# Nanobody swaps against a UPF0033 domain-containing protein

The target is a UPF0033 domain-containing protein from Pasteurellaceae.

Target sequence: MQHQLDLTQYICPMPVLLTKQALENLPQGHQLIILVNYTSAVKDFELLCKKYNYQLISVESKPDYQKLLIKK

Starting nanobody, numbered sequentially rather than by an antibody scheme: QVQLQESGGGLVQAGGSLRLSCAASGRTSSIYAMGWFRQAPGKEREFVAAIFIPNGEKNYADSVKGRFTISRDNAKNTVYLQMNSLKPEDTAVYYCAAFELPLRTPGRQYWGQGTQVTVSS

Predicted complex (target, then binder):
Amino acid sequence: MQHQLDLTQYICPMPVLLTKQALENLPQGHQLIILVNYTSAVKDFELLCKKYNYQLISVESKPDYQKLLIKK
Amino acid sequence: QVQLQESGGGLVQAGGSLRLSCAASGRTSSIYAMGWFRQAPGKEREFVAAIFIPNGEKNYADSVKGRFTISRDNAKNTVYLQMNSLKPEDTAVYYCAAFELPLRTPGRQYWGQGTQVTVSS
């Protein structure tokens, strides 16, 4: 099951904080698509995934935003 | 629309305390998180603290952990920032912020007009 959050308009650090909150509320095995602008560092999402044993499946760099796929 | 009104700023000596309040009004049912940011002259607006409405989870900037506490009044759409052990480096305009959960579309963020906190040495 995939869900999507468009966080491209949010001031840092809200994108990573909202991502953490959203993943906490997902069932195991569900996937979350995250859209962020280039003010967000992918490393922050990598660290979040390492801390909570989530999988960062993919990162796509688009001209105006980044698309991350995370599995709980 | 959501309107945010801060209060409680002022002048205080180092080591002192202040409590800021932020009341939200308007279409507040869409608000997923509320928090505080601050901006000193010549600096970027920086994160201070946030509270998530559904579960009450709190987050703080490292520079304020142990000194500041965010809380929310369950009966009202009001958040508070208790600021203890204040330092001159805490001097800034403090802004209340509110954030919607951005399902499928970019979410909205809302800002108050700010309240000045000045900490004298």

All structures and outcomes here are computed predictions, and no binding has been measured.

## F99N

F99N, in the binder's CDR3, gives a poorer predicted binder than the starting design, our initial reference. The phenylalanine rests against target Y10, I11 and M14. Asparagine keeps Y10 and M14 but loses I11, and a small polar amide probably suits this greasy patch less well.

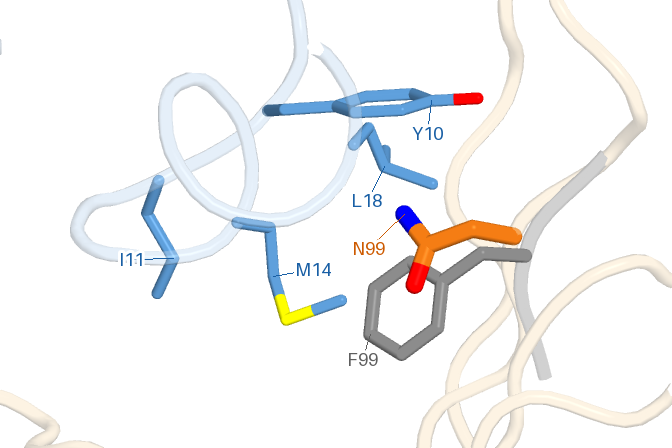
Binder swap F99N beside target Y10, I11, M14 and L18, with the old side chain gray, the new one orange and target residues blue. In every panel, a dashed line is a polar contact in that particular model; the text follows the consensus of the predictions, so the two can differ.

## F52L/F99M

The pair F52L/F99M comes out far behind in the prediction. In the reference, F52 of CDR2 lies against target L17, L18 and Q21, while F99 covers Y10, I11 and M14. With both rings gone, no reliable binding arrangement emerges, so we can neither read new contacts nor divide the blame.

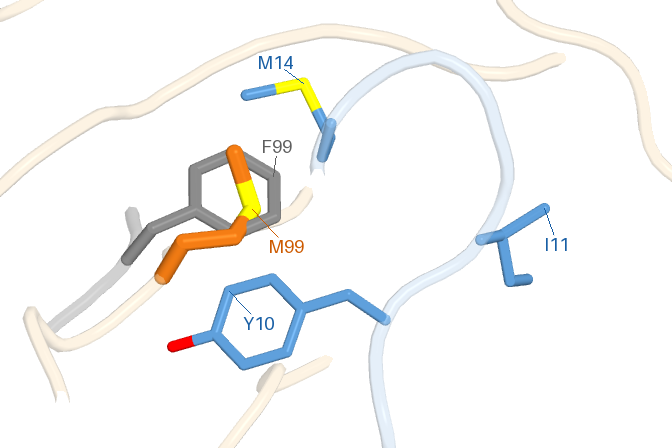
F99M with target Y10, I11 and M14.

## F99I/T105H

Together, the CDR3 swaps F99I/T105H are predicted to destabilize the complex. I99 trades target I11 for L18, and H105 loses threonine's faint contact with target D6. Hydrogen bonds from binder R108 and Q109 to target Y10 and Q9 also disappear. Either swap could be responsible.

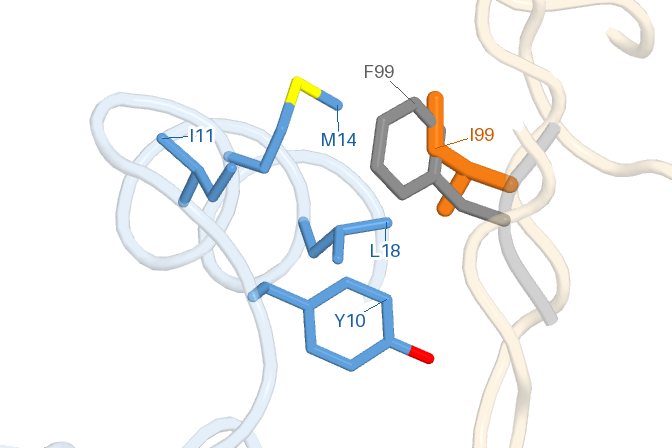
F99I with target Y10, I11, M14 and L18.

## A33I/R104N

A33I/R104N is a better predicted binder and becomes the reference. In CDR1, A33 only grazes target M14, whereas isoleucine reaches M14, L17 and L18, a hydrophobic stretch of helix. In CDR3, R104 merely brushes target Q4. N104 packs against and hydrogen-bonds to H3, and bonds to the backbone of Q4, partly through its own backbone.

Added hydrophobic packing and pairing with a target strand are both plausible gains, though we cannot separate them here. The candidate wins despite losing some contacts, including that of binder F99 with target I11.

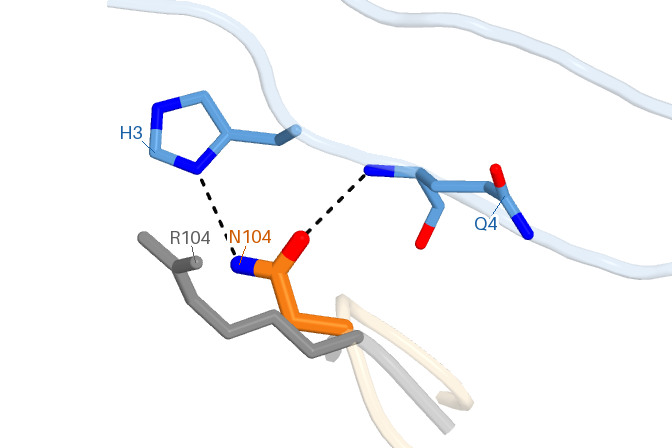
R104N with target H3 and Q4, the old binder laid onto the new pose.

## F99L

F99L is predicted to destabilize the complex strongly. Leucine touches target Y10 and M14 just as phenylalanine does, so the contacts alone do not explain the drop. A flat ring may fit this surface in a way that a branched side chain cannot.

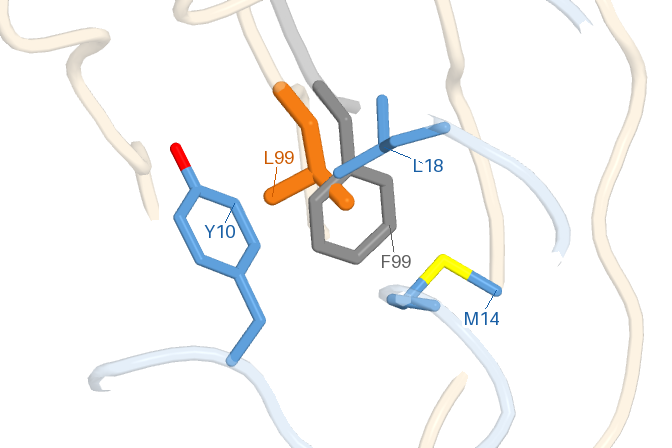
F99L with target Y10, M14 and L18.

## F52W

With F52W, the candidate comes out behind in the prediction. In the current reference, F52 packs against target L17 and K20. Tryptophan keeps L17, exchanges K20 for Q21 and hydrogen-bonds to that glutamine. The extra bond is not enough, perhaps because the larger ring sits less comfortably against the helix.

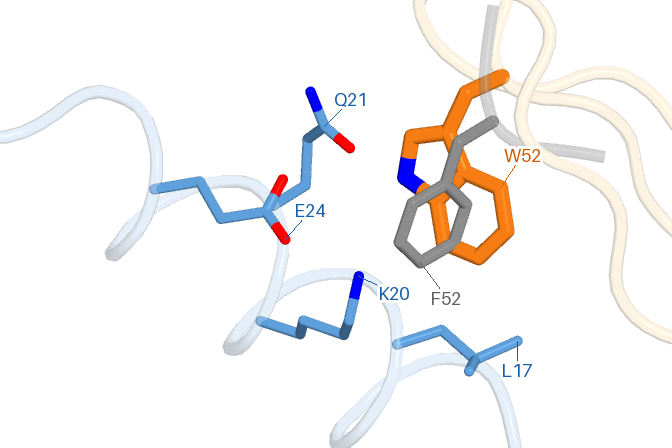
F52W with target L17, K20, Q21 and E24.

## R108Y

R108Y, in CDR3, leaves predicted binding about the same and is not carried forward. Both side chains only skim target Y10, which may be why exchanging a positive charge for an aromatic ring matters so little.

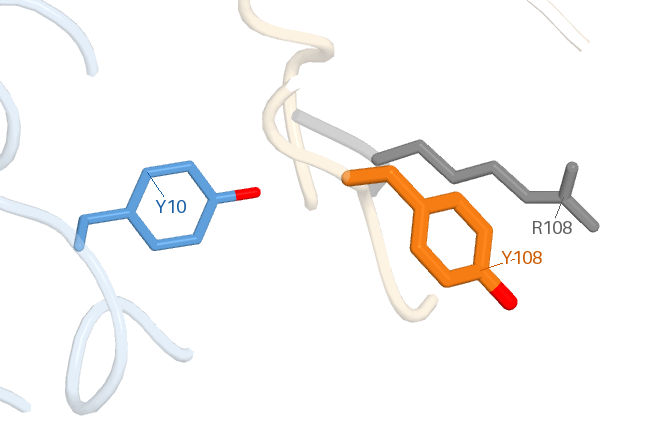
R108Y with target Y10.

## Y32N/Q109K

Combining Y32N in CDR1 with Q109K in CDR3 yields a poorer predicted binder. Y32 leans on target Q21, while the shorter asparagine finds no lasting partner. K109 preserves glutamine's hydrogen bond to the target Q9 backbone and its packing against Y10. The missing tyrosine contact is the more visible suspect, but the added charge could also contribute.

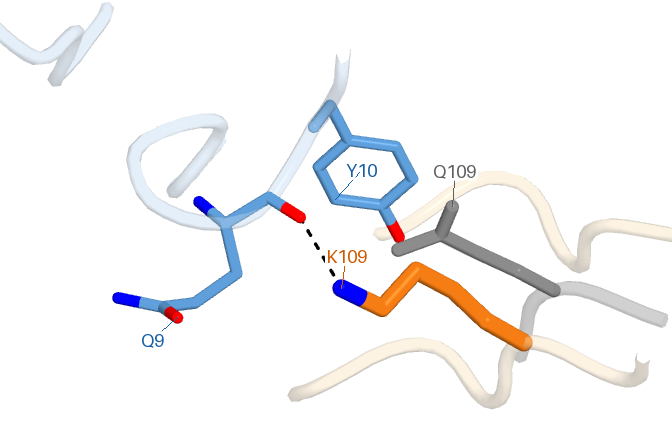
Q109K with target Q9 and Y10.

## F99T

F99T falls far behind the reference in the prediction. Threonine retains target Y10 and M14 and adds L18, but binder P102 loses target L7, and Q109 loses its bond to target Q9. Removing the ring may loosen the surrounding loop.

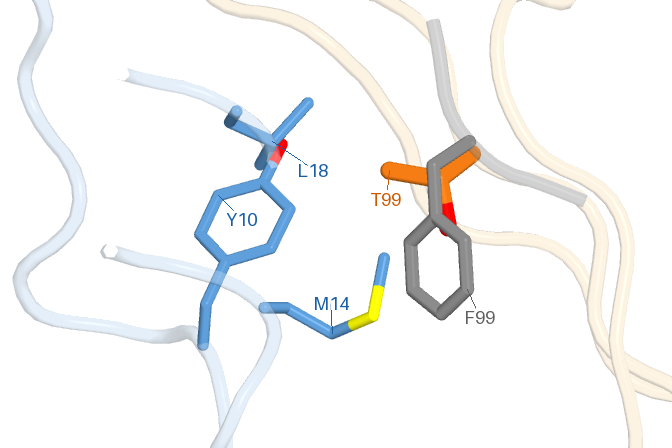
F99T with target Y10, M14 and L18.

## F99I

On its own, F99I makes a much poorer predicted binder. Isoleucine also keeps target Y10 and M14 and adds L18, so no lost contact accounts for the result. Since it is hydrophobic too, the likely shortcoming is shape or aromatic character. Touching more residues does not guarantee a better fit.

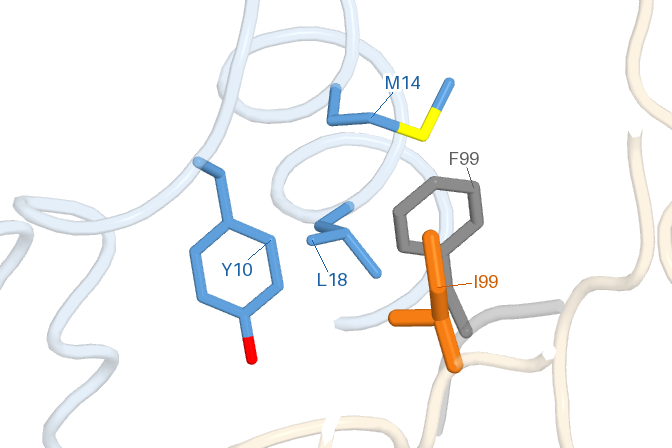
F99I with target Y10, M14 and L18.

## L103V

The CDR3 swap L103V is predicted to destabilize the complex substantially. Leucine packs against target L5, but the shorter valine only brushes Q4 and L5. Binder L101 also loses target L18 and A22, and Y32 loses Q21, although new contacts form elsewhere. Leucine's fit against the strand may help position its neighbours.

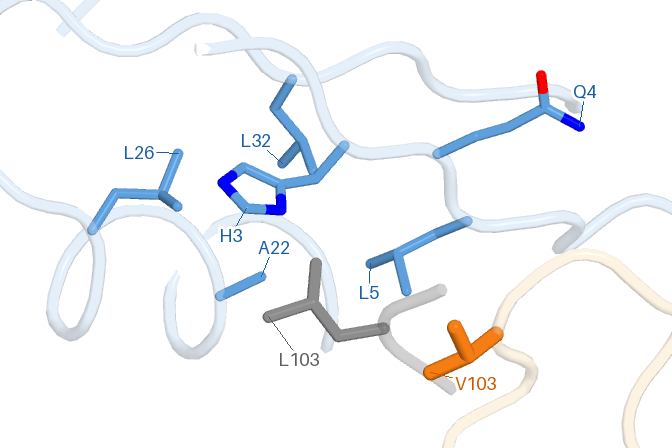
L103V with target H3, Q4, L5, A22, L26 and L32.

## L101F

In the prediction, L101F comes out far behind. This CDR3 leucine lies against L18, Q21 and A22 on the target helix. Phenylalanine keeps L18 and A22 but loses Q21, suggesting that the ring is too bulky to settle in the same way.

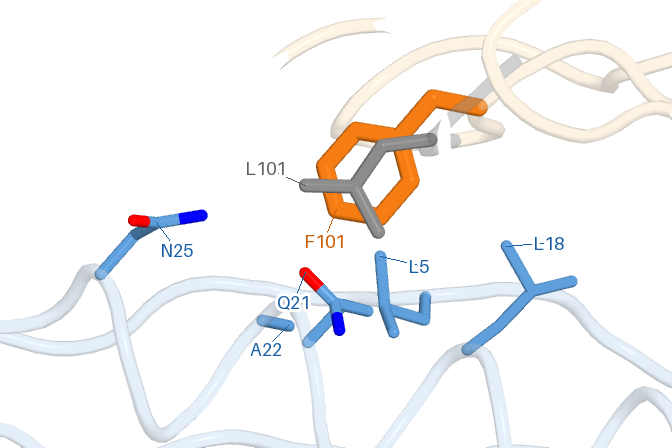
L101F with target L5, L18, Q21, A22 and N25.

## S30G

S30G is predicted to stabilize the complex and joins the reference. Neither serine nor glycine makes a lasting target contact at this CDR1 position, so the contacts offer no explanation. Glycine permits unusual backbone angles and might let the loop relax.

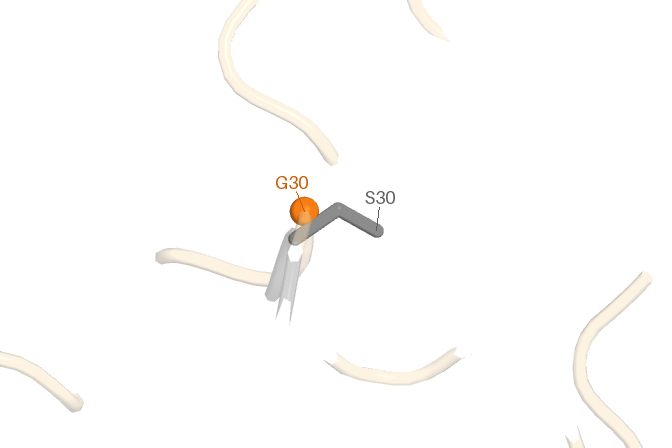
S30G, with no target residue close enough to be drawn.

## L103F

L103F gives a far poorer predicted binder. The ring keeps leucine's contact with target L5 and adds H3 and A22. However, neighbouring binder N104 loses its packing and hydrogen bond with H3, and P102 loses target L18. The extra bulk appears to come at its neighbours' expense.

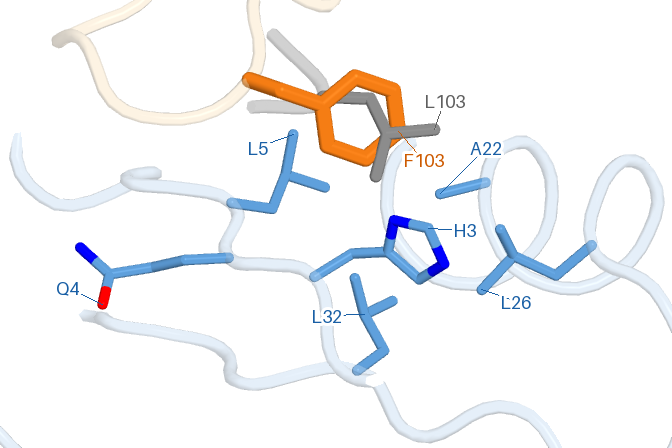
L103F with target H3, Q4, L5, A22, L26 and L32.

## L103A

A large destabilization is predicted for L103A. Where leucine packs against target L5, alanine only grazes Q4, L5 and D6. Binder I33 also loses target L17, while Y32 and P54 lose Q21. With both smaller and larger replacements faring badly, position 103 seems to need a close match in size.

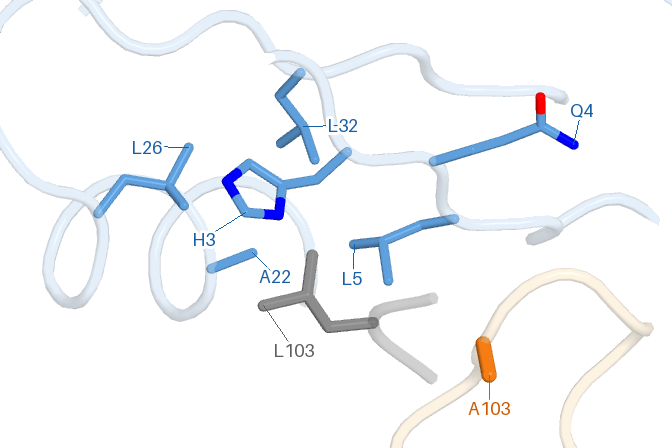
L103A with target H3, Q4, L5, A22, L26 and L32.

## F99V/L103G

The F99V/L103G candidate ends up far behind in the prediction. V99 still touches target Y10 and M14, but G103 has no side chain to meet L5. The binder shifts on the target, and its I33, P54 and L101 lose target L17, Q21 and L18 respectively. Both positions have been sensitive individually, so neither swap can take sole blame.

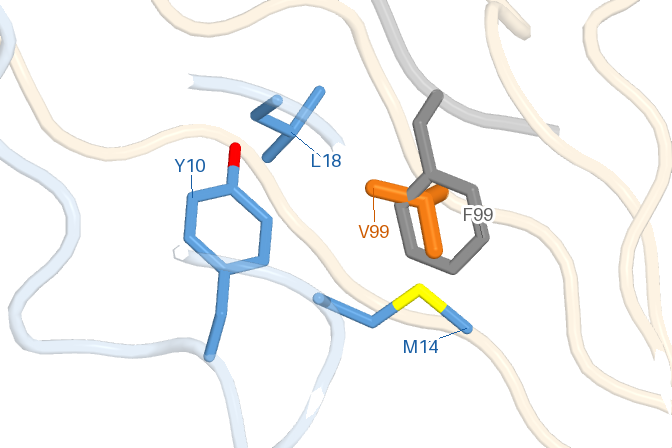
F99V with target Y10, M14 and L18.

## L101I/N104Y

L101I/N104Y is a much poorer predicted binder. I101 keeps target Q21 and A22 but releases L18. Y104 gives up asparagine's hydrogen bonds to target H3 and Q4 and only skims H3, N25 and L26. Losing the attachment to the strand is a plausible cause, though this pair alone cannot establish it.

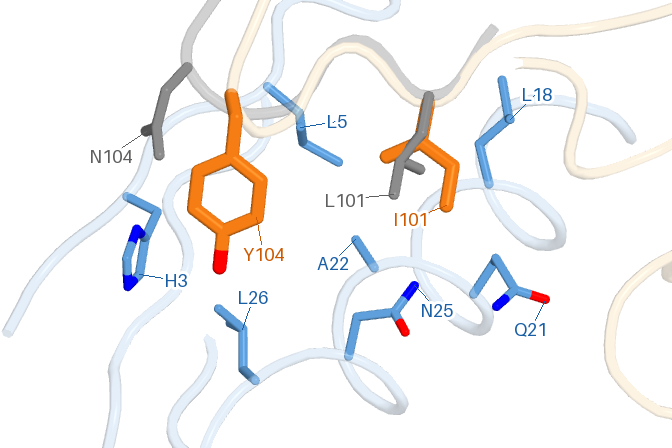
L101I/N104Y with target H3, L5, L18, Q21, A22, N25 and L26.

## L101I

Alone, L101I comes out ahead in the prediction and is carried forward. Isoleucine again holds target Q21 and A22 without L18. Binder P102 also loses L18, while L103 gains target H3. Branching closer to the backbone may seat the loop better without adding bulk. This candidate differs from the previous one only at position 104, which pins that loss on N104Y.

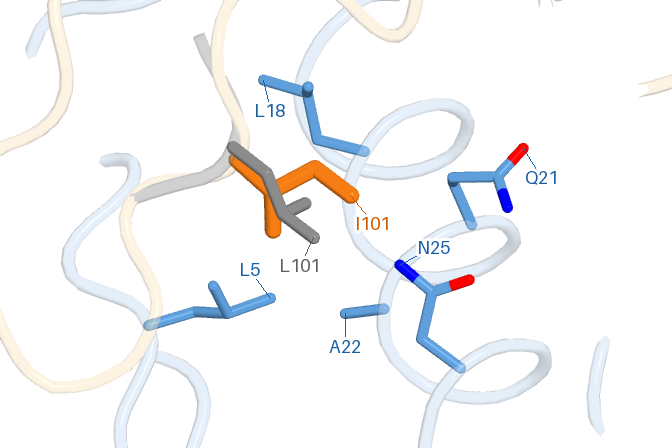
L101I with target L5, L18, Q21, A22 and N25.

## Y32W

Y32W is predicted to destabilize the complex severely. Tyrosine packs against target Q21, whereas tryptophan meets N25, a turn further along the helix. Binder P54 also loses Q21, and L103 loses target H3. Like asparagine, tryptophan fails to keep the Q21 contact, suggesting that tyrosine's size suits this spot.

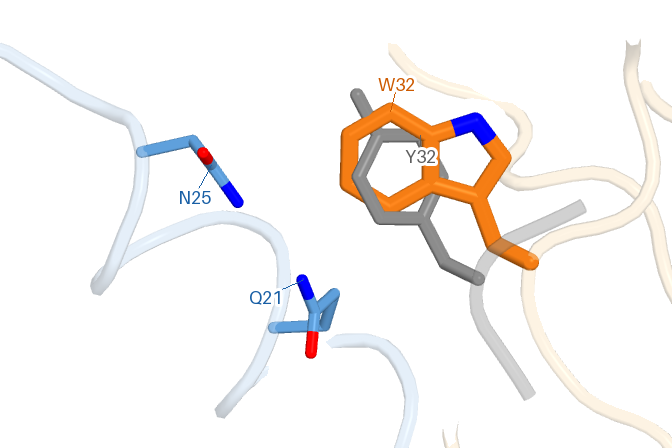
Y32W with target Q21 and N25.

## The final design

The best design carries S30G/A33I/L101I/R104N. It is a far better predicted binder than the starting nanobody, and its interface is modelled with confidence.

Final sequence: QVQLQESGGGLVQAGGSLRLSCAASGRTSGIYIMGWFRQAPGKEREFVAAIFIPNGEKNYADSVKGRFTISRDNAKNTVYLQMNSLKPEDTAVYYCAAFEIPLNTPGRQYWGQGTQVTVSS

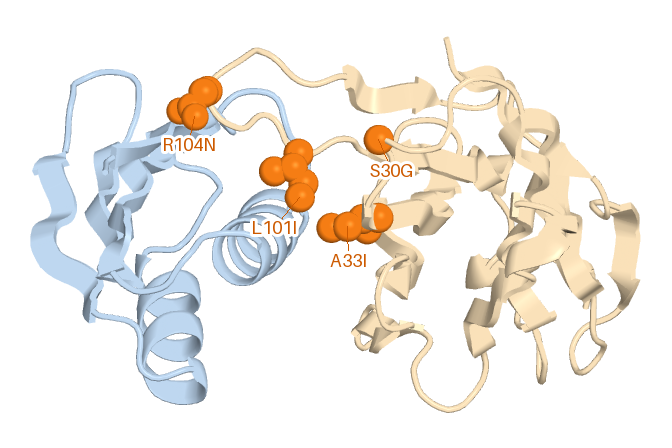
The final complex, with the target pale blue, the binder pale orange and side chains that differ from the start as orange spheres.

## What this target wants

The predictions favor hydrophobic side chains of well-matched shape, with CDR3 carrying much of the interface. They favor phenylalanine at binder position 99 against target Y10 and M14, isoleucine at 101 against Q21 and A22, and leucine at 103 against H3 and L5. At 104 they favor asparagine, which hydrogen-bonds to the target strand at H3 and Q4.

Along the target helix, the favored design places I33 against M14, L17 and L18, F52 against L17 and Q21, and Y32 against Q21, although I33 is never tested alone. G30 helps without a lasting contact. Binder F37, R45, F47 and W111 cover target I11, P13 and M14, P102 meets L5, L7 and Y10, and E57 forms a salt bridge with K20, but none of these binder positions is varied.

The predictions argue against small polar or aliphatic residues at 99, shrinking or enlarging 103, and introducing larger rings at 32, 52, 101 or 104. They favor preserving the fit of neighbouring residues over simply adding contacts.